A surface of glutamates, asparagines and exposed backbone poses an awkward chemical problem. Water already satisfies these groups, so a binder that covers them must replace the hydrogen bonds it takes away. This site, on a bacterial BFD-like [2Fe-2S]-binding domain-containing protein, mixed such polar groups with a few hydrophobic side chains, and the binder was an antibody Fv. Every structure and change in binding described here was computed, not measured.

Target sequence: MLVCDCNDVMYDVIKEAVKKHGNNQEAIMEETEAGTVCECCLEVECDKVDLPLPLAIEKALEELAKT

Starting design: VH: EVQLVESGGGLVQPGGSLRLSCAASGFTFRIADIHWVRQAPGKGLEWVASIWTYTGNTYYADSVKGRFTISADTSKNTAYLQMNSLRAEDTAVYYCARDGYYRGGYYFNTLAYWGQGTLVTVSS VL: DIQMTQSPSSLSASVGDRVTITCRASQSKYNFVAWYQQKPGKAPKLLIYSASKRASGVPSRFSGSRSGTDFTLTISSLQPEDFATYYCQQDYGGIFTFGQGTKVEIK

This is the structural model for those sequences.
Amino acid sequence: MLVCDCNDVMYDVIKEAVKKHGNNQEAIMEETEAGTVCECCLEVECDKVDLPLPLAIEKALEELAKT
Amino acid sequence: EVQLVESGGGLVQPGGSLRLSCAASGFTFRIADIHWVRQAPGKGLEWVASIWTYTGNTYYADSVKGRFTISADTSKNTAYLQMNSLRAEDTAVYYCARDGYYRGGYYFNTLAYWGQGTLVTVSS
Amino acid sequence: DIQMTQSPSSLSASVGDRVTITCRASQSKYNFVAWYQQKPGKAPKLLIYSASKRASGVPSRFSGSRSGTDFTLTISSLQPEDFATYYCQQDYGGIFTFGQGTKVEIK
């Protein structure tokens, strides 16, 4: 699932960053480069990606809650 | 409902130590970002430390690095702030806080949930 | 380390006035600036996140904006309940930094 179009960031990369940084969106963006060039994916309504960054972080947190 | 309750404040002499507790409820503590923020009497807010409870990864303000330690016990849903080598300038109300994320809400990089605070006084 | 330089440190205003408070970040990459309201004896309350978005339940008279490294909180028509101290905050690399605060007092 694509999270950031400009830097080609996929969900699995976000999931690993969430394990390390929690829901610290800024730290996740710095490690993964998601949303650092174009900012569409910072909005839940972005239609240029499969899973905008806020929703990707939520999904990763929900998966961690199940383990 | 999210609740954060601080305890352990009190009077301590300079050079002394104190441990604060933050008892948490209403969310999954083992995957939580927990913060301490302090406010000296009549002064502004100062962020102190944070912990990501899942890995135990921590961040500290420069003013407390080497003296304060944030930790978490997920079996007790409680975060702690161990304060060593206390100074008069550490006198403040200490708040426990959690970031603004909740299911369906995305206030990341903020502190939307706060406890009531516990007073620490460092004085001879 | 990031500094948030908030101005003014205090102001006096009347009900109905337009109030503007500014924070300048020493470094600014993103819109991760929040604004808080604090009343005496209370914990801060989140007003604005992501520089310009209102938190749930915050009246529309509160707005936030960004120009470069300058972030602004505006109260379009001050109400009696708005007399409080306001703080900006940035998250940069996992380090949170608050401005020193702006006390808004009744004239």

Binder residues carry H: for the heavy chain or L: for the light chain, and target residues have no prefix. Numbering is sequential along each chain.

## Variant 1: A charge reversal

The edit was H:arginine 103 to glutamate, in CDR-H3, where the arginine formed a salt bridge with Glu62. The variant ranked about level with the starting design, which remained the current lead. The glutamate found no steady partner, and the backbone hydrogen bond from H:Gly104 to Glu58 disappeared. The salt bridge apparently contributed little.

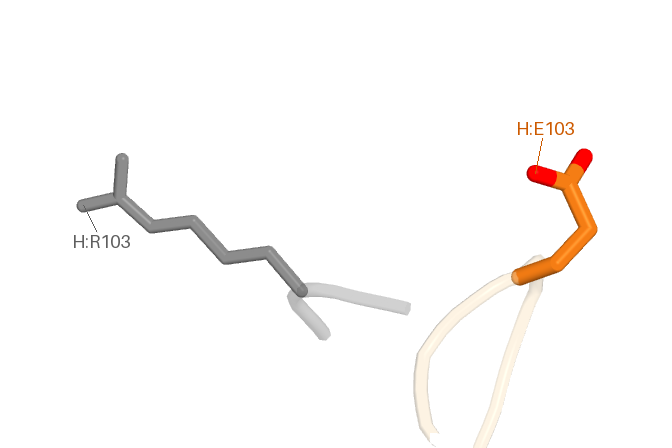
H:arginine 103 to glutamate, with the old binder laid onto the new pose, the old side chain gray and the new orange; target residues, blue elsewhere, are too distant to appear. Only one of the repeated predictions is pictured each time, with dashes for its possible hydrogen bonds; some don't hold up in repeat predictions, and the text doesn't count them.

## Variant 2: Leucine in CDR-H2

Changing H:tryptophan 52 to leucine replaced a ring that lay against Lys19, His21 and Gly22 and hydrogen-bonded to the Lys19 backbone. This scored far below the current lead. The complex could not be modelled reliably, but leucine lacks both the broad face and the ring NH of tryptophan, and either loss could have mattered.

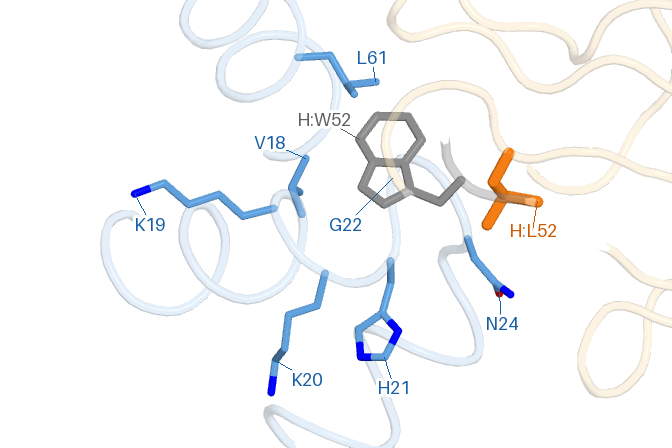
H:tryptophan 52 to leucine, near Lys19, His21 and Gly22.

## Variant 3: Two changes of size

H:isoleucine 31 to alanine came with L:phenylalanine 32 to tryptophan. The isoleucine, in CDR-H1, touched Leu64 and Ala65, while the phenylalanine, in CDR-L1, rested on Gln25, Glu26 and Met29. The pair ranked far worse and gave no trustworthy binding geometry. Alanine may have left a gap, or tryptophan may have crowded its neighbours.

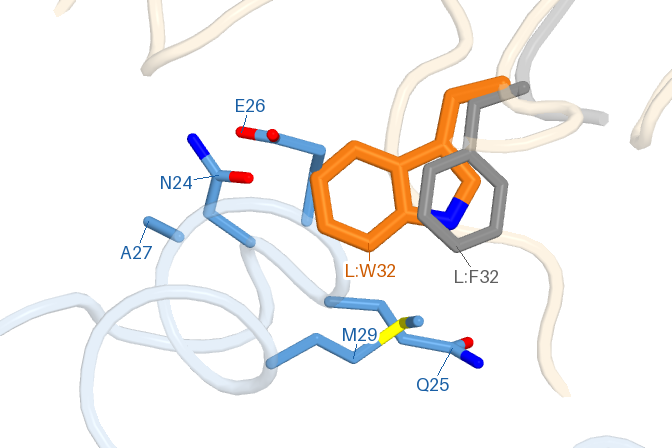
L:phenylalanine 32 to tryptophan, laid onto the earlier pose beside Gln25, Glu26 and Met29.

## Variant 4: An acid and a hydroxyl

This variant combined H:tryptophan 52 to glutamate, at the contact with Lys19, His21 and Gly22, and L:glycine 94 to serine, where CDR-L3 grazed Asn24 and Glu26. It ranked far lower, and its placement on the target was uncertain. Given the leucine result, losing the tryptophan was the likelier cause.

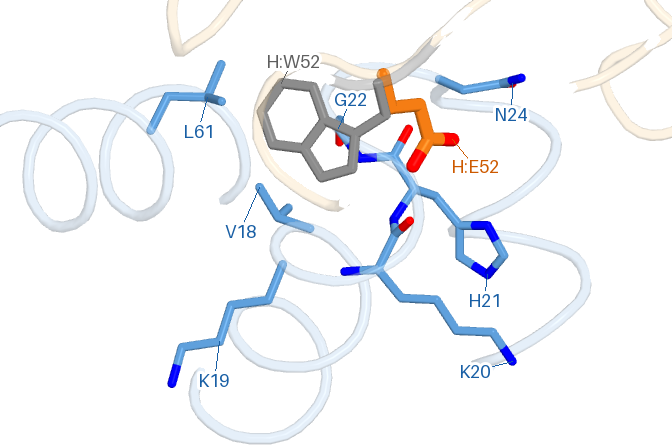
H:tryptophan 52 to glutamate, laid onto the earlier pose beside Lys19, His21 and Gly22.

## Variant 5: Threonines in CDR-H3

The edits were H:aspartate 99 to threonine and H:arginine 103 to threonine. The aspartate had hydrogen-bonded to Asn23, and the arginine had paired with Glu62. The ranking hardly moved, and neither edit was kept. H:Thr99 preserved the bond to Asn23, while H:Thr103 bonded to Glu58 as H:Gly104 let go of it. Neither original charge seemed essential.

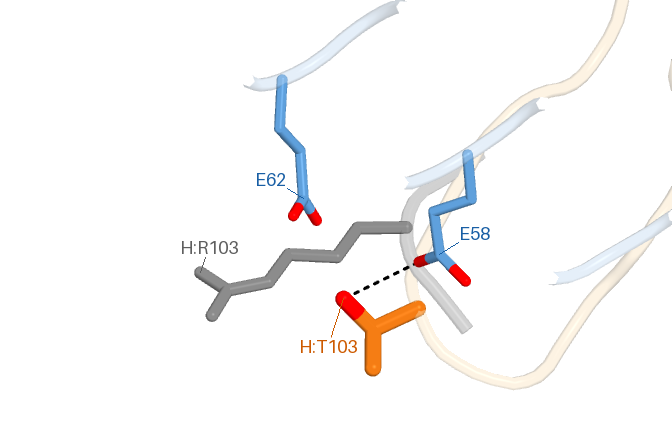
H:arginine 103 to threonine, with Glu58 and Glu62.

## Variant 6: Both CDR3 loops

H:tyrosine 106 to histidine was paired with L:aspartate 91 to serine. The tyrosine contacted Val44, Pro54 and Leu55 and hydrogen-bonded to Glu58, while the aspartate sat near the similarly charged Glu26.

The variant scored above the starting design and became the current lead. H:His106 only brushed Asn23, and L:Ser91 only brushed Glu26, but H:Asn109 gained a hydrogen bond to the Glu26 backbone. Relief of charge repulsion plausibly outweighed the lost tyrosine contacts, although neither edit was tested alone.

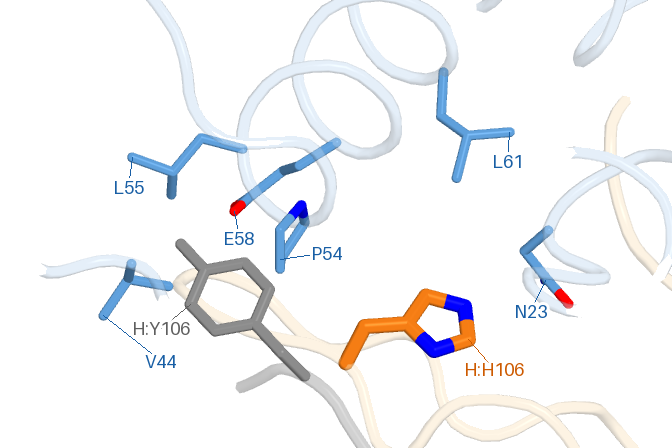
H:tyrosine 106 to histidine, among Asn23, Val44, Pro54, Leu55 and Glu58.

## Variant 7: Proline in CDR-L3

Next came L:tyrosine 92 to proline, at a position with only a glancing contact to Glu26. It ranked worse than the current lead. Proline touched Glu26 just as lightly, but neighbouring L:Gly93 lost its backbone hydrogen bond to that residue. Proline's ring restricts the backbone and probably disturbed the loop's shape.

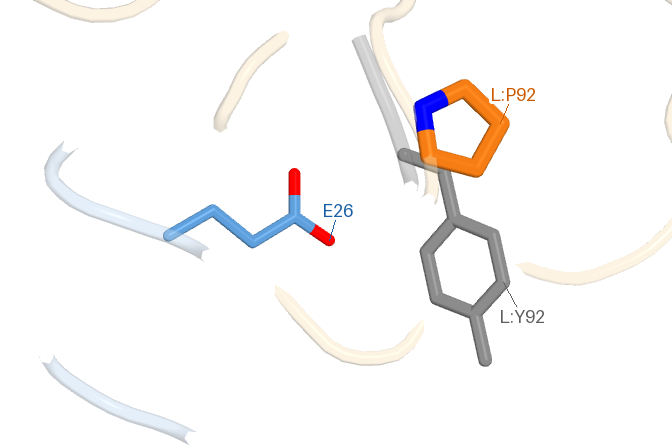
L:tyrosine 92 to proline, beside Glu26.

## Variant 8: Moving a positive charge

L:lysine 29 to tyrosine removed a CDR-L1 salt bridge to Glu30, and L:tyrosine 92 to arginine replaced the ring that skimmed Glu26. Together they scored below the current lead. L:Tyr29 made no lasting contact, L:Arg92 scarcely reached Glu26, and L:Tyr30 lost its packing against Glu26 and Glu30. The lysine may have helped hold CDR-L1 against this acidic helix.

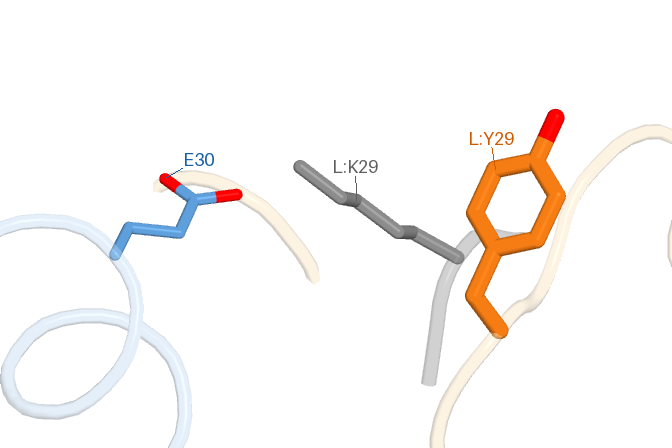
L:lysine 29 to tyrosine, beside Glu30.

## Variant 9: Histidine in CDR-L3

The single edit L:glycine 94 to histidine added a side chain where the binder had only grazed Asn24 and Glu26. The variant ranked higher and became the current lead.

The histidine hydrogen-bonded to His21 and nestled against His21, Asn24 and Ala27. Nearby, L:Ser91 gained a hydrogen bond to Glu26, and the L:Gly93 backbone gained one to Asn24. A flat, polar ring appeared to fill unused space while steadying the loop around it.

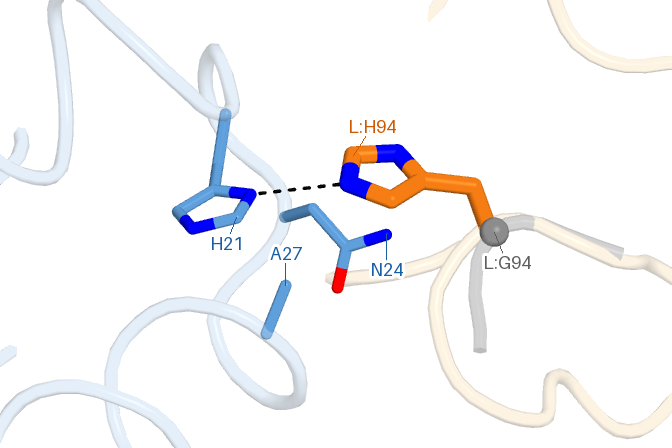
L:glycine 94 to histidine, with His21, Asn24 and Ala27.

## Variant 10: Redistributing bulk in CDR-H3

H:histidine 106 to tryptophan came with H:phenylalanine 108 to valine. In the current lead, the histidine now hydrogen-bonded to Asn23, and the phenylalanine covered Gln25, Pok54 and Ile57. This combination ranked lower. The tryptophan lay against Gln25 and Ile57 instead of Asn23, and the valine reached only Gln25. Losing the Asn23 bond or uncovering Pro54 could each explain the drop.

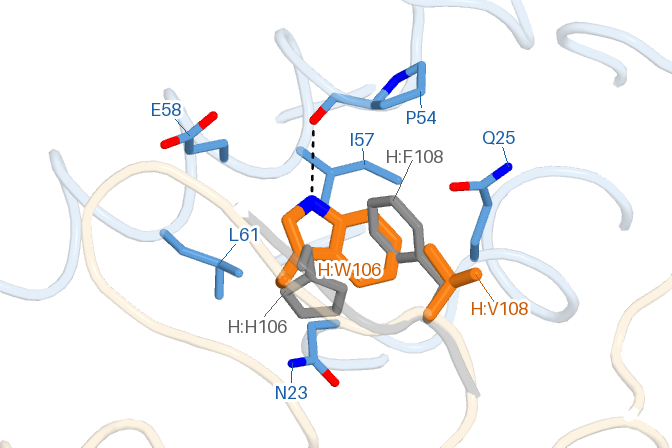
H:histidine 106 to tryptophan and H:phenylalanine 108 to valine, with Asn23, Gln25, Pro54 and Ile57.

## Variant 11: Serine and arginine

The edits H:glycine 105 to serine and L:tyrosine 92 to arginine changed residues in faint contact with Glu58 and Glu26, respectively. The variant scored about the same and was not kept. Neither new side chain engaged the target appreciably, though contacts shifted along CDR-H3. Since L:Arg92 was tolerated here, losing L:Lys29 became the likelier explanation for variant 8.

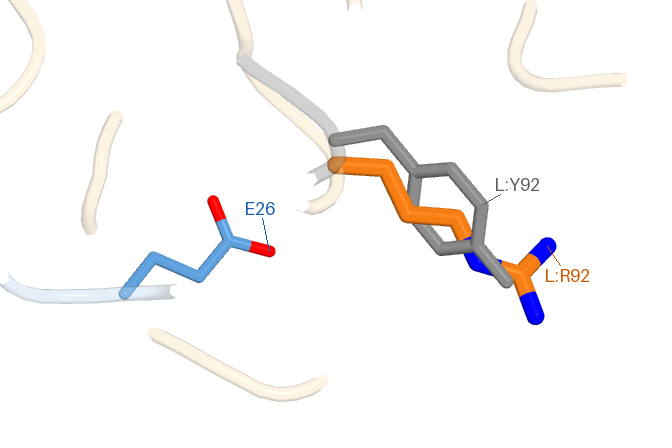
L:tyrosine 92 to arginine, beside Glu26.

## Variant 12: Trimming polar groups

H:tyrosine 54 to phenylalanine altered a CDR-H2 ring lying on Lys19 and Leu64, while H:aspartate 99 to serine altered a hydrogen-bond partner of Asn23. The result ranked alongside the current lead, which stayed in place. Phenylalanine kept the packing and serine kept the bond, suggesting that the tyrosine hydroxyl and the aspartate charge were dispensable.

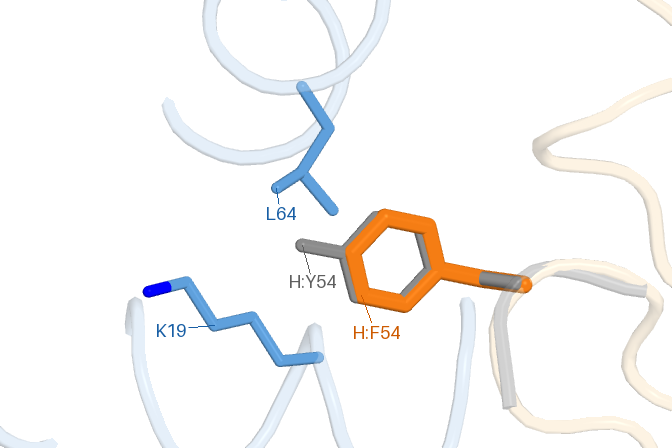
H:tyrosine 54 to phenylalanine, with Lys19 and Leu64.

## Variant 13: Branched side chains in CDR-L3

L:serine 91 to valine was combined with L:glycine 93 to isoleucine. The serine had hydrogen-bonded to Glu26, and the glycine backbone to Asn24 and Glu26. The variant scored below the current lead. Valine could not replace the hydroxyl's bond, and the isoleucine backbone held only Glu26. Although L:His94 gained a bond to Asn24, greasy, branched residues seemed a poor fit for this polar patch.

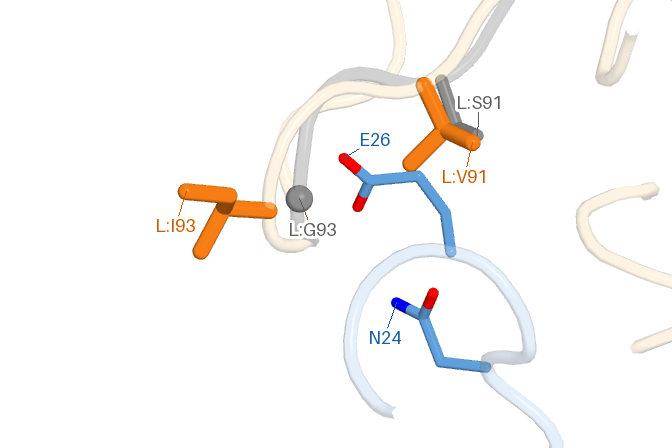
L:glycine 93 to isoleucine and L:serine 91 to valine, with Asn24 and Glu26.

## Variant 14: Arginine in CDR-L3

Changing L:histidine 94 to arginine replaced the ring that sat against His21, Asn24 and Ala27. It ranked worse. Arginine still hydrogen-bonded to His21 but lost the packing, and H:Asp33 lost its bond to the Asn23 backbone. The histidine's advantage therefore probably involved its shape as well as its hydrogen bond.

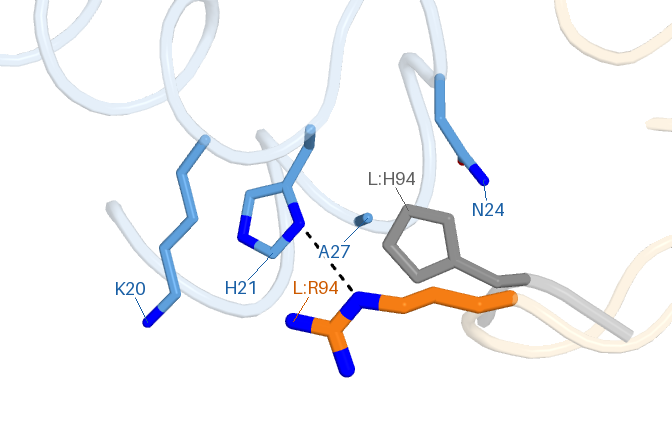
L:histidine 94 to arginine, with Lys20, His21, Asn24 and Ala27.

## Variant 15: Isoleucine and aspartate

H:arginine 30 to isoleucine accompanied L:tyrosine 92 to aspartate. The arginine, in CDR-H1, had hydrogen-bonded to the backbone of Leu64, Ala65 and Thr67, whereas the tyrosine hardly met Glu26. The pair ranked better and became the current lead.

H:Ile30 kept only the packing on Ala65, but H:Ile31 gained contact with Leu61 and a backbone hydrogen bond to Asn23, and H:Asp33 settled against Asn23. L:Asp92 placed a negative charge near Glu26, which would normally be unfavorable. A closer fit of CDR-H1 may have outweighed that, though the edits were not separated.

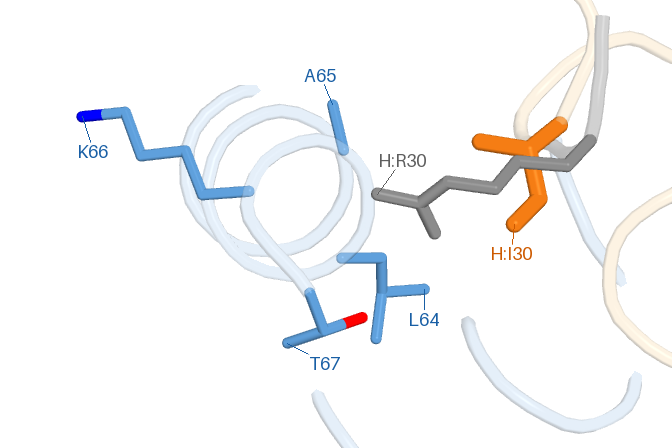
H:arginine 30 to isoleucine, with Leu64, Ala65, Lys66 and Thr67.

## Variant 16: Aspartate in CDR-H3

The edit H:tyrosine 102 to aspartate changed a residue with no persistent target contact. The ranking was essentially unchanged, and the tyrosine stayed. Aspartate found no partner either. Asn23 lost contacts with H:Asp33 and gained others with H:Asp99 and H:Tyr101, perhaps a roughly even trade.

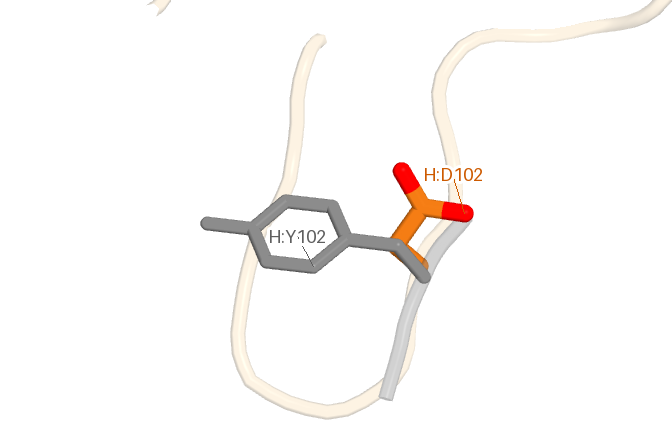
H:tyrosine 102 to aspartate, with no target residue near enough to draw.

## Variant 17: Two phenylalanines

H:phenylalanine 108 to isoleucine and L:phenylalanine 32 to glycine removed rings that both touched Gln25. The first also covered Pro54 and Ile57, and the second Glu26 and Met29. This variant ranked lower than the current lead. Isoleucine no longer reached Ile57, and glycine made no steady contact. New CDR-H3 backbone bonds to Glu58 apparently could not make up for the lost packing.

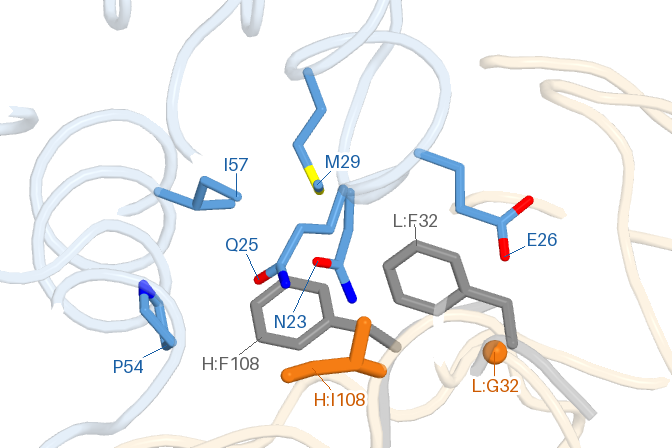
H:phenylalanine 108 to isoleucine and L:phenylalanine 32 to glycine, with Gln25, Glu26, Met29, Pro54 and Ile57.

## Variant 18: Basic residues in the light chain

L:lysine 53 to arginine changed the CDR-L2 partner of Glu43, and L:serine 91 to lysine replaced the hydroxyl bonded to Glu26. The variant scored far below the current lead. Arginine kept the salt bridge, but the new lysine bonded to Asn24 instead of Glu26, and H:Ile31 and H:Asp33 lost hydrogen bonds to Asn23. The long lysine may have crowded the interface, although its effect was not isolated.

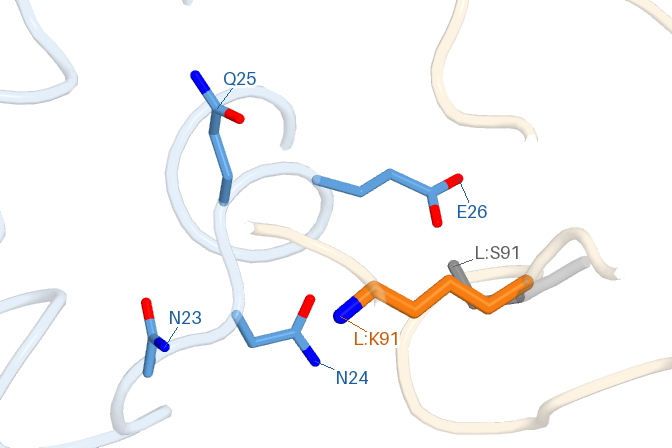
L:serine 91 to lysine, with Asn23, Asn24, Gln25 and Glu26.

## The resulting design

Variant 15 was the best overall, ranking far better than the start with a confidently predicted interface. It carried H:arginine 30 to isoleucine, H:tyrosine 106 to histidine, L:aspartate 91 to serine, L:tyrosine 92 to aspartate and L:glycine 94 to histidine.

Final design: VH: EVQLVESGGGLVQPGGSLRLSCAASGFTFIIADIHWVRQAPGKGLEWVASIWTYTGNTYYADSVKGRFTISADTSKNTAYLQMNSLRAEDTAVYYCARDGYYRGGHYFNTLAYWGQGTLVTVSS VL: DIQMTQSPSSLSASVGDRVTITCRASQSKYNFVAWYQQKPGKAPKLLIYSASKRASGVPSRFSGSRSGTDFTLTISSLQPEDFATYYCQQSDGHIFTFGQGTKVEIK

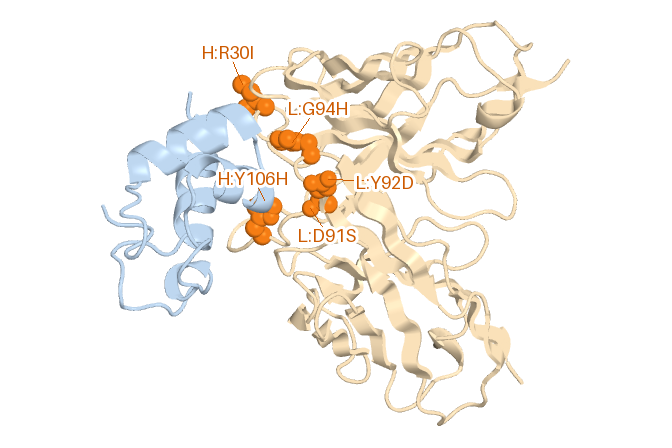
The final complex, with the target pale blue, the binder pale orange and side chains that differ from the start as orange spheres.

## What this target wants

The predictions favored a close polar fit along the stretch from His21 to Glu26. That meant histidine at L:94 against His21, Asn24 and Ala27, a small hydroxyl at L:91 for Glu26, and glycine at L:93 offering its backbone. Asn23 was held by H:Ile31, H:Asp33 and H:His106, while H:99 accepted aspartate, serine or threonine.

Around this centre, they favored tryptophan at H:52 along Lys19 to Gly22, phenylalanine at H:108 over Pro54 and Ile57, phenylalanine at L:32 beside Met29, and isoleucines at H:30 and H:31 near Ala65. Among these, only H:52 was tested alone.

Charge depended on location. Lysine at L:29 seemed worth keeping opposite Glu30, whereas the salt bridge from H:103 was expendable and H:102 and L:92 tolerated acids. The predictions argued against shrinking the aromatic contacts, placing proline at L:92, or putting a charged or hydrophobic residue at L:91. Despite the target's many glutamates, they favored well-fitted rings and short hydrogen-bonding groups over added positive charge.